Substitutions in a nanobody against a bacterial 3-demethylubiquinone-9 3-methyltransferase

The starting design is a 125-residue nanobody that sits with CDR1 against a helical patch of this bacterial enzyme and CDR3 reaching onto nearby strands. All structures and binding effects described here come from computation, and none has been measured.

Target: MVRHRSAGGRRVLTPPEYTDAVSLEIRCDTQKELDHYWNRLLAGGGREVQCGWLIDRYGVRWQVTPHMLYDLARGDDPEAARRAFTAMMSMVKLDVATLEAAARGD

Starting nanobody: QVQLVESGGGSVQAGGSLRLSCAASGYYIEFFPAGWFRQAPGKEREGVAALSAGGGSTYYADSVKGRFTVSLDNAKNTVYLQMNSLKPEDTALYYCAAFERFGANLLSASNADYWGQGTQVTVSA

Structure prediction before any mutation:
Amino acid sequence: MVRHRSAGGRRVLTPPEYTDAVSLEIRCDTQKELDHYWNRLLAGGGREVQCGWLIDRYGVRWQVTPHMLYDLARGDDPEAARRAFTAMMSMVKLDVATLEAAARGD
Amino acid sequence: QVQLVESGGGSVQAGGSLRLSCAASGYYIEFFPAGWFRQAPGKEREGVAALSAGGGSTYYADSVKGRFTVSLDNAKNTVYLQMNSLKPEDTALYYCAAFERFGANLLSASNADYWGQGTQVTVSA
């Protein structure tokens, strides 16, 4: 069973862990925009997680992602999408140039 | 343009099995989490089973664990819910959902971005 918990209590753990905590996302058009939000949200005691995720100093979970990943997932080239998503799985902060190179097969 | 279409619902006696299908179009379902929810009359919609992106991890409500299995067929762009050992309390309208958010609680309806229209499952005693 997956249980919902507020306020940091016990939970039944499955990977990944589930909570009722607020989670939010920002979809960015450019690396500069992505870097801006990444740095601003980490300021003052945030921590990095993986795959574009971070937790800010208030415990709010954010995902900061480039819009191109969603464009690929809705496109007509599933192999390009698969390469980009595979590359994403090995990142913490997402790097647009790397994701684009992976999509192209570089 | 994203569409999710459920099928496979029906009536079955307690102890029976059903397999639900959720065919996706307008995107590749394997790249995002997907899940199954259900709603009985007079109750809130509750999470039943979910898959992480790519199907690497599965999650189940306690009430169905060991009886239900969620799976993904990338070639058909389809998510399945195999329901075994069905009980009358499993009677509900079953919905497929997709998530354009990673790391969220996949059994929480409020995190789902797309929904199908639902397929009815009725389990008689």
């Amino acid at each position: 069973m997956v249980r919902h918990r507020s306020a940091g209590g016990r939970r039944v753990l499955t990977p990944p862990e589930y909570t009722d905590a607020v989670s939010l996302e920002i979809r960015c058009d450019t690396q500069k925009e992505l870097d801006h939000y990444w740095n601003r949200l980490l300021a003052g005691g945030g921590r990095e997680v993986q795959c574009g995720w971070l937790i800010d100093r208030y415990g709010v979970r954010w995902q900061v992602t480039p819009h191109m990943l969603y464009d690929l997932a809705r496109g007509d080239d599933p192999e390009a999408a698969r390469r980009a998503f595979t590359a994403m799985m090995s990142m913490v902060k997402l790097d647009v140039a790397t994701l684009e190179a992976a999509a192209r097969g570089d | 343009q994203v569409q999710l279409v459920e099928s496979g619902g029906g009536s079955v006696q307690a102890g029976g099995s059903l397999r639900l299908s959720c065919a996706a179009s307008g995107y590749y379902i394997e790249f995002f989490p997907a899940g199954w929810f259900r709603q009985a009359p007079g109750k809130e919609r509750e999470g039943v089973a979910a898959l992480s992106a790519g199907g690497g991890s599965t999650y189940y409500a306690d009430s169905v664990k060991g009886r239900f299995t969620v799976s993904l067929d990338n070639a058909k762009n389809t998510v399945y819910l195999q329901m075994n050992s069905l009980k009358p309390e499993d009677t509900a309208l079953y919905y497929c959902a997709a998530f354009e958010r990673f790391g969220a609680n996949l059994l929480s309806a409020s995190n789902a971005d797309y929904w199908g229209q639902g397929t009815q499952v009725t389990v008689s005693a």

Numbering runs sequentially along each chain, with no antibody scheme. In CDR1, Tyr27 lies against the target's Arg74, Tyr28 hydrogen bonds to the backbone of Ala73, Gly75 and Asp77, and Glu30 forms a salt bridge with Arg82. The nanobody's Phe31 covers target Ala73, Ala81, Arg82 and Phe85, while its Phe32 meets Tyr70 and Ala73. In CDR3, Glu100 pairs with target Arg27 and Arg74, Arg101 hydrogen bonds to Ser23, and Phe102 rests on Trp53 and Gln63. Each mutant is compared with the parent, meaning the best design so far.

Y59H is predicted to bind about as well as the parent. Tyr59 in CDR2 leans on the target's Pro16 and Tyr18, whereas the smaller histidine finds no lasting partner and the nanobody moves. That contact appears dispensable, and the parent stays.

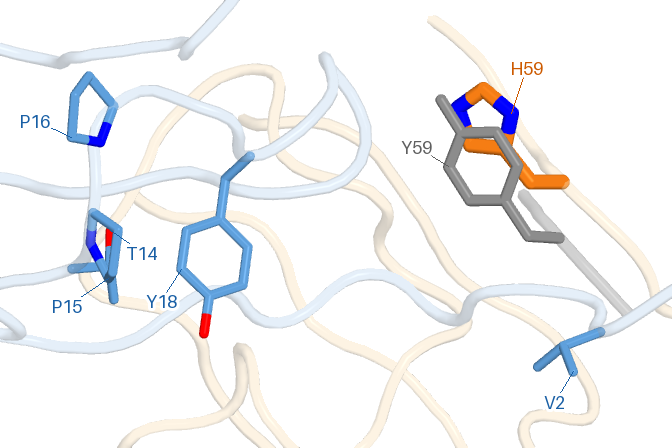
Y59H near target Pro16 and Tyr18, with the old side chain gray, the new one orange and target residues blue. Here and below, any dashes link polar atoms that lie close in one sampled model; the discussion ignores those that don't recur across predictions.

G26L+F102L is predicted to bind worse. Gly26 in CDR1 only grazes target Arg74, but Phe102 lies against Trp53 and Gln63 and makes a backbone hydrogen bond to Trp53. The mutant cannot be placed reliably, so its contacts are unknown. Either losing the ring or replacing a flexible glycine could be responsible.

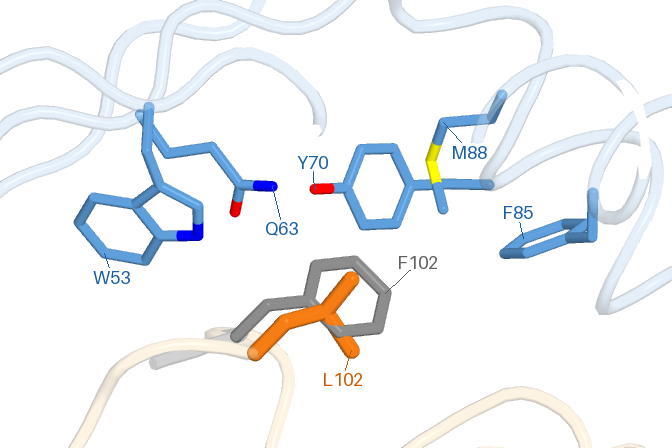
F102L overlaid on the parent's pose, with target Trp53, Gln63, Tyr70, Phe85 and Met88.

S108D leaves predicted binding essentially unchanged. Neither serine nor aspartate at this CDR3 position holds on to the target, so the added charge has no evident partner. The nanobody's Arg101 loses its hydrogen bond to target Ser23, at little apparent cost, and the parent is kept.

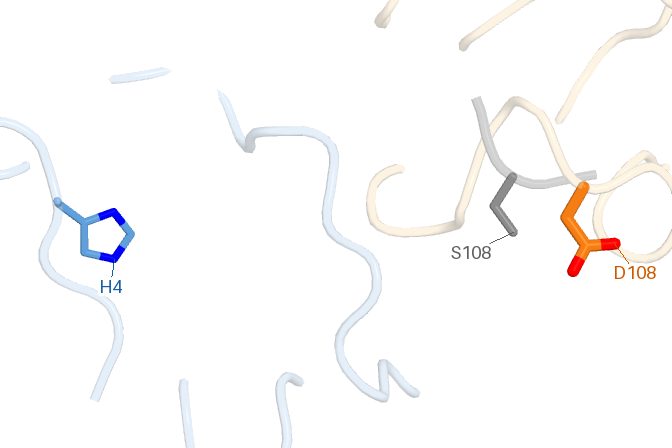
S108D with target His4.

Y27L+L107G is predicted to bind better and becomes the parent. Leu27 gives up the tyrosine's contact with target Arg74, and Gly107 in CDR3 just brushes Asp20, where the leucine had no regular contact. The nanobody repositions, bringing its Phe102 against target Leu69, while Tyr28, Asn105 and Tyr114 lose contacts with target Ala73, Tyr18 and Arg74, respectively. Glycine may let CDR3 settle into a more hydrophobic spot, but neither substitution is tested alone.

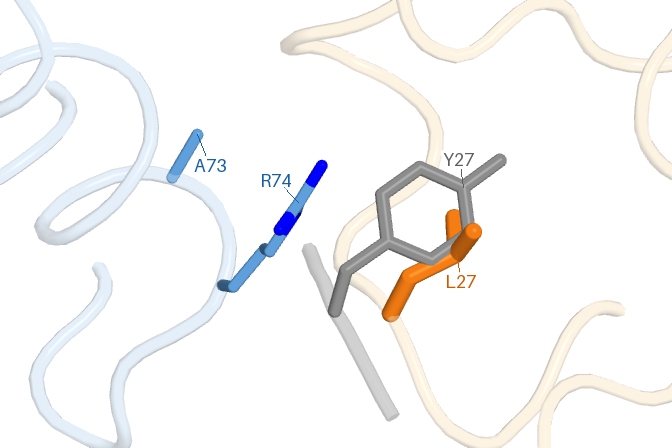
Y27L beside target Ala73 and Arg74.

With P33I+S57F, the nanobody is predicted to bind worse. Pro33 in CDR1 and Ser57 in CDR2 both skim the target's Tyr18. Afterwards Ile33 has no consistent partner and Phe57 only grazes Gln50, so the added hydrophobic bulk finds little to bury against. In the altered orientation, nanobody Glu30 presses against target Arg82, but Phe32 leaves Tyr70. Proline may have been helping to shape CDR1.

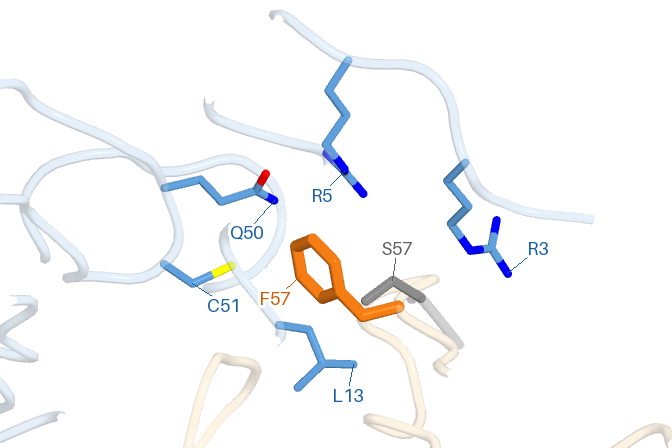
S57F with the old binder overlaid on the new pose, near target Arg3, Arg5, Leu13, Gln50 and Cys51.

F31V+R101Q is predicted to bind far worse. In this parent, Phe31 spans target Ala73, Ala81, Arg82 and Phe85, while Arg101 only lightly touches Glu25, Arg27 and Tyr70. No dependable arrangement emerges for the mutant. Valine is probably too short to cover the phenylalanine's patch, though removing the arginine's charge may also matter.

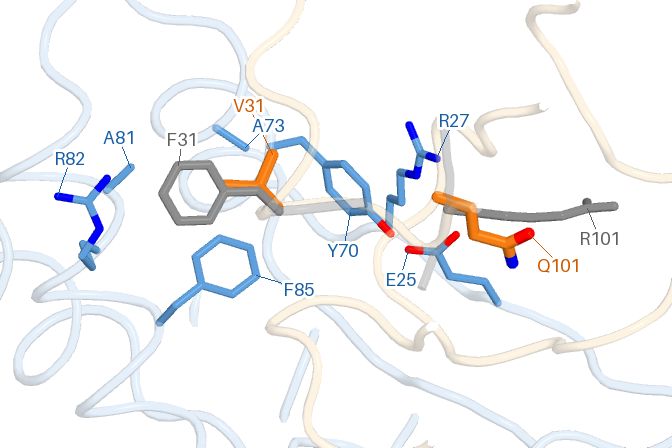
R101Q and F31V overlaid on the parent's pose, with target Glu25, Arg27, Tyr70, Ala73, Ala81, Arg82 and Phe85.

The L51P mutant is predicted to bind worse. Neither residue at this CDR2 position engages the target, and the nanobody's Tyr28 even regains its packing against target Ala73 as the complex adjusts. The contacts do not explain the loss. Proline, which lacks a backbone NH, may disturb the nanobody's own structure.

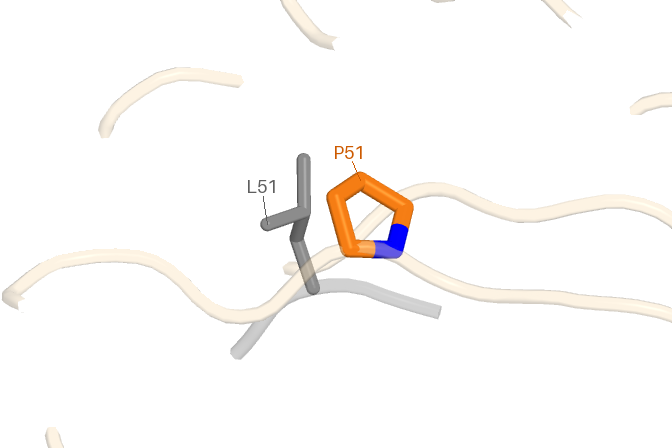
L51P, with no target residue close enough to be drawn.

For F32P+Y59W, the prediction is far worse binding. Phe32 lies against target Tyr70 and Ala73, while Tyr59 has no persistent contact in this parent. The mutant's position on the target is unresolved. Proline would remove an aromatic surface and constrain CDR1, making it the likelier cause, but the bulky tryptophan cannot be excluded.

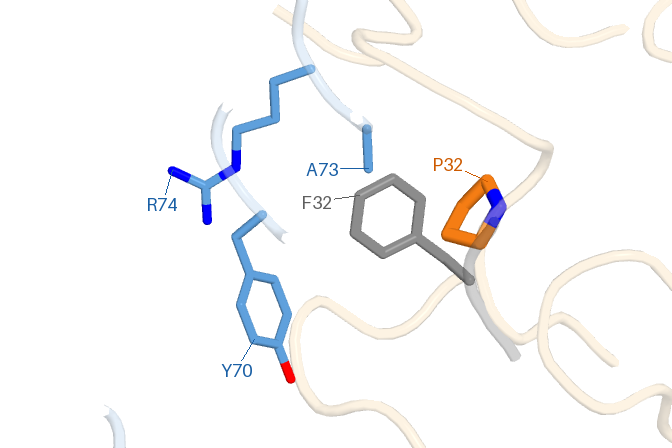
F32P overlaid on the parent's pose, beside target Tyr70, Ala73 and Arg74.

F31Y+A104R is predicted to bind far worse than the parent. Tyrosine adds a hydroxyl to the ring that sits among target Ala73, Ala81, Arg82 and Phe85. Arginine puts a long, charged side chain in CDR3, where Ala104 just reaches target Tyr18. Either could be hard to accommodate, and without a trustworthy model of the complex they cannot be told apart.

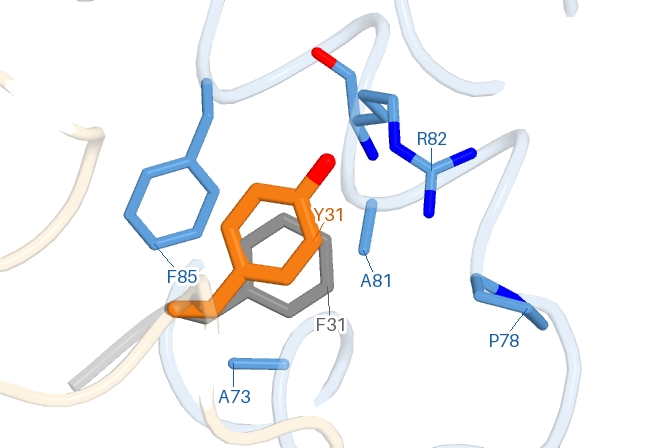
F31Y overlaid on the parent's pose, among target Ala73, Pro78, Ala81, Arg82 and Phe85.

F31I+F102L is predicted to bind far worse. Both rings meet target Phe85 in the parent, with Phe31 also covering Ala73, Ala81 and Arg82, and Phe102 covering Leu69 and Tyr70. The mutant has no convincing placement. Both replacements are hydrophobic, which suggests that this surface also demands a particular reach and shape.

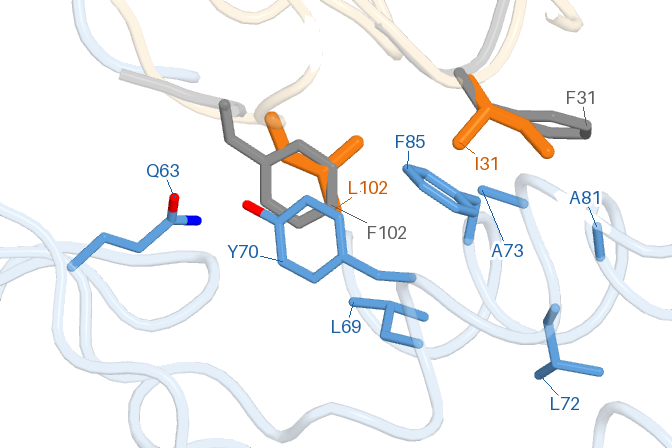
F102L and F31I overlaid on the parent's pose, with target Gln63, Leu69, Tyr70, Leu72, Ala73, Ala81 and Phe85.

A53P+R101V makes no clear difference to predicted binding. Ala53 in CDR2 trades a glancing contact with target Tyr18 for proline packing against Phe85. Val101 meets target Arg5, replacing the arginine's light contacts with Glu25, Arg27 and Tyr70. The nanobody moves, and its Tyr28 gains contacts with target Ala73 and Asp77. Arg101 is evidently replaceable in this combination, but the parent stays.

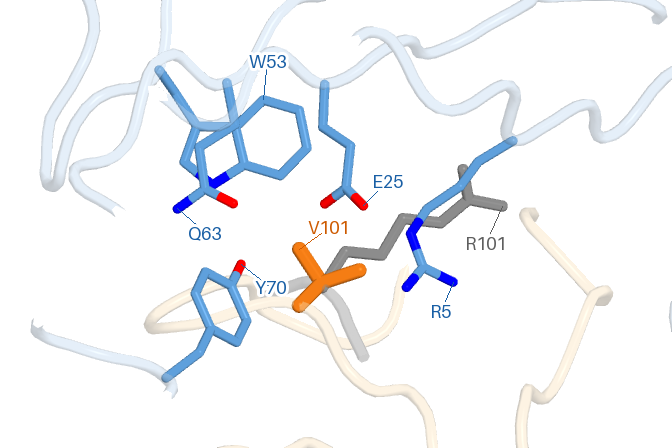
R101V with the old binder overlaid on the new pose, near target Arg5, Glu25, Trp53, Gln63 and Tyr70.

F102M is predicted to bind better and takes over as the parent. Methionine keeps the phenylalanine's packing against target Leu69, Tyr70 and Phe85, along with the backbone hydrogen bond to Tyr70. Its flexible, unbranched chain may fit this hydrophobic site more easily. As the nanobody resettles, its Gly103 gains a backbone hydrogen bond to target Gln63, Phe31 reaches Pro78, and Phe32 swaps Tyr70 for Arg74. Nanobody Glu100 loses a backbone hydrogen bond to target Arg27.

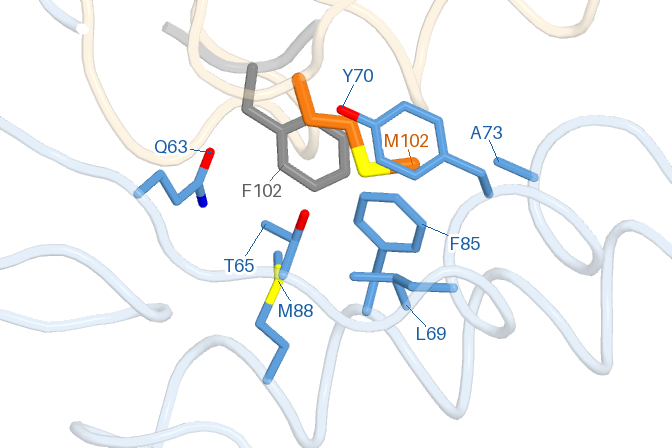
F102M among target Gln63, Thr65, Leu69, Tyr70, Ala73, Phe85 and Met88.

L27Y+F99L is predicted to bind far better, and both substitutions are carried forward. The restored Tyr27 lies against target Arg74, which the leucine did not engage, and an aromatic face suits arginine's flat charged group. Position 99 in CDR3 has no stable contact before or after, so any effect there is probably indirect. With the nanobody reseated, its Tyr28 packs against target Ala73 and hydrogen bonds to the backbone of Ala73 and Gly75, while Phe31 leaves Pro78 and Phe32 leaves Arg74. Tyr27 cannot take sole credit, especially since an earlier mutant improved while losing it.

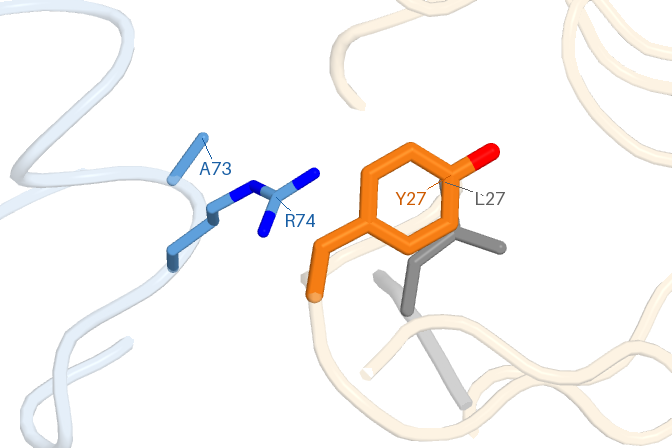
L27Y beside target Ala73 and Arg74.

F31Y+M102F is predicted to bind worse. Tyr31 keeps target Ala81 and Phe85 and hydrogen bonds to the backbone of Arg82, but loses the packing against Ala73 and Arg82. Phe102 retains the methionine's contacts with target Leu69, Tyr70, Phe85 and Met88 and adds Gln63 and Thr65, yet the backbone hydrogen bond to Tyr70 disappears as the nanobody moves. The result agrees with the earlier preference for methionine, although Tyr31 may share the cost.

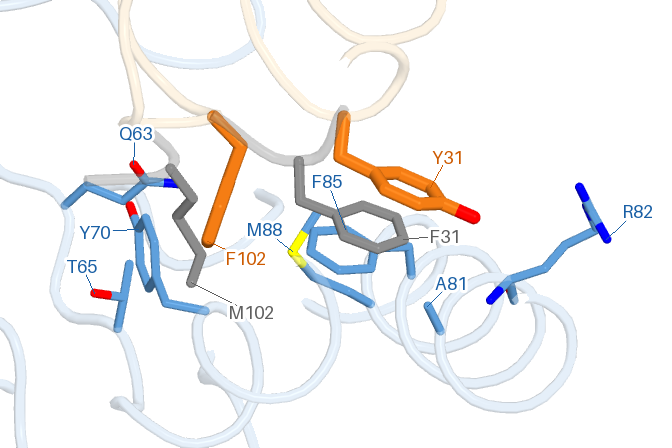
M102F and F31Y with target Gln63, Thr65, Tyr70, Ala81, Arg82, Phe85 and Met88.

With F31P+R101K, the design is predicted to bind far worse. Pro31 keeps only target Phe85 from the phenylalanine's patch. In this parent, Arg101 hydrogen bonds to target Ser23 and the Leu24 backbone and forms a salt bridge with Glu25, whereas lysine merely rests against Glu25. Nanobody Tyr28 also slides toward target Arg82, losing its backbone bonds to Gly75 and Asp77. The damage to both loops probably adds up.

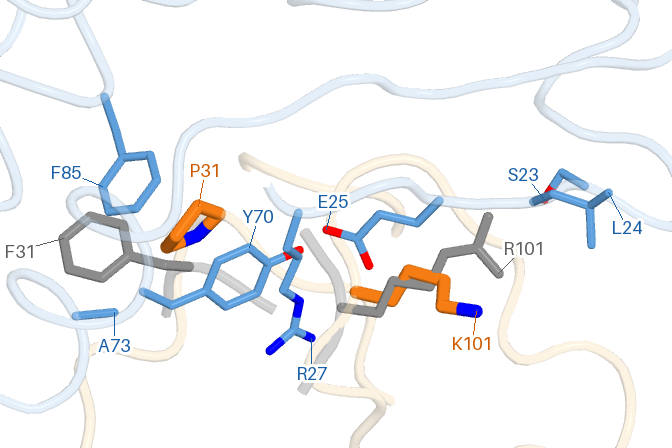
R101K and F31P with target Ser23, Leu24, Glu25, Arg27, Tyr70, Ala73 and Phe85.

E30Y+A53F is predicted to bind worse. Tyr30 exchanges the salt bridge with target Arg82 for a hydrogen bond to its backbone and contact with Phe85. Phe53 reaches target Cys51, Trp53, Phe85, Met88 and Met89, where alanine had no firm contact. The nanobody is displaced: its Phe31 gains target Leu69 but loses Arg82, Tyr28 loses packing against Gly75, and Arg101 loses its bond to the Leu24 backbone. The new hydrophobic contacts apparently do not repay those losses.

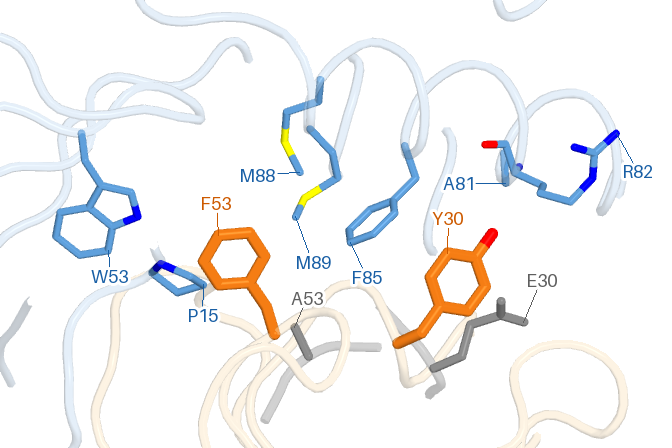
A53F and E30Y with target Pro15, Trp53, Ala81, Arg82, Phe85, Met88 and Met89.

The best design overall is the one produced by L27Y+F99L. It differs from the start by F99L+F102M+L107G, has a confidently modelled interface, and is predicted to bind far better.

Final nanobody: QVQLVESGGGSVQAGGSLRLSCAASGYYIEFFPAGWFRQAPGKEREGVAALSAGGGSTYYADSVKGRFTVSLDNAKNTVYLQMNSLKPEDTALYYCAALERMGANLGSASNADYWGQGTQVTVSA

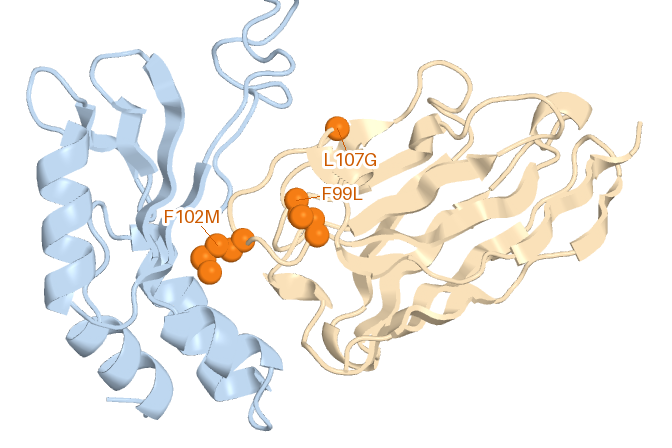
The final complex, with the target pale blue, the nanobody pale orange and side chains that differ from the start as orange spheres.

Against this target, the predictions favor an aromatic CDR1 on the helical patch: Tyr27 against target Arg74, Tyr28 bonding to the backbone from Ala73 to Asp77, Phe31 over Ala73, Ala81, Arg82 and Phe85, and Phe32 against Tyr70 and Ala73. In CDR3 they favor a long, flexible hydrophobic residue, Met102, among target Leu69, Tyr70, Phe85 and Met88. Around these sit complementary charges, with the nanobody's Glu30 facing Arg82, Glu100 facing Arg74 and Arg101 facing Glu25, though that arginine was replaceable while loosely engaged. Leu99 and Gly107 belong to improved mutants, but their separate contributions are unknown.

The predictions argue against replacing Phe31, using leucine at 102, or putting proline at 31, 32 or 51, with the caveat that only L51P was tried alone. Mutants adding aromatic bulk to CDR2 also fared poorly, so new contacts look worthwhile only if the existing CDR1 and CDR3 contacts survive.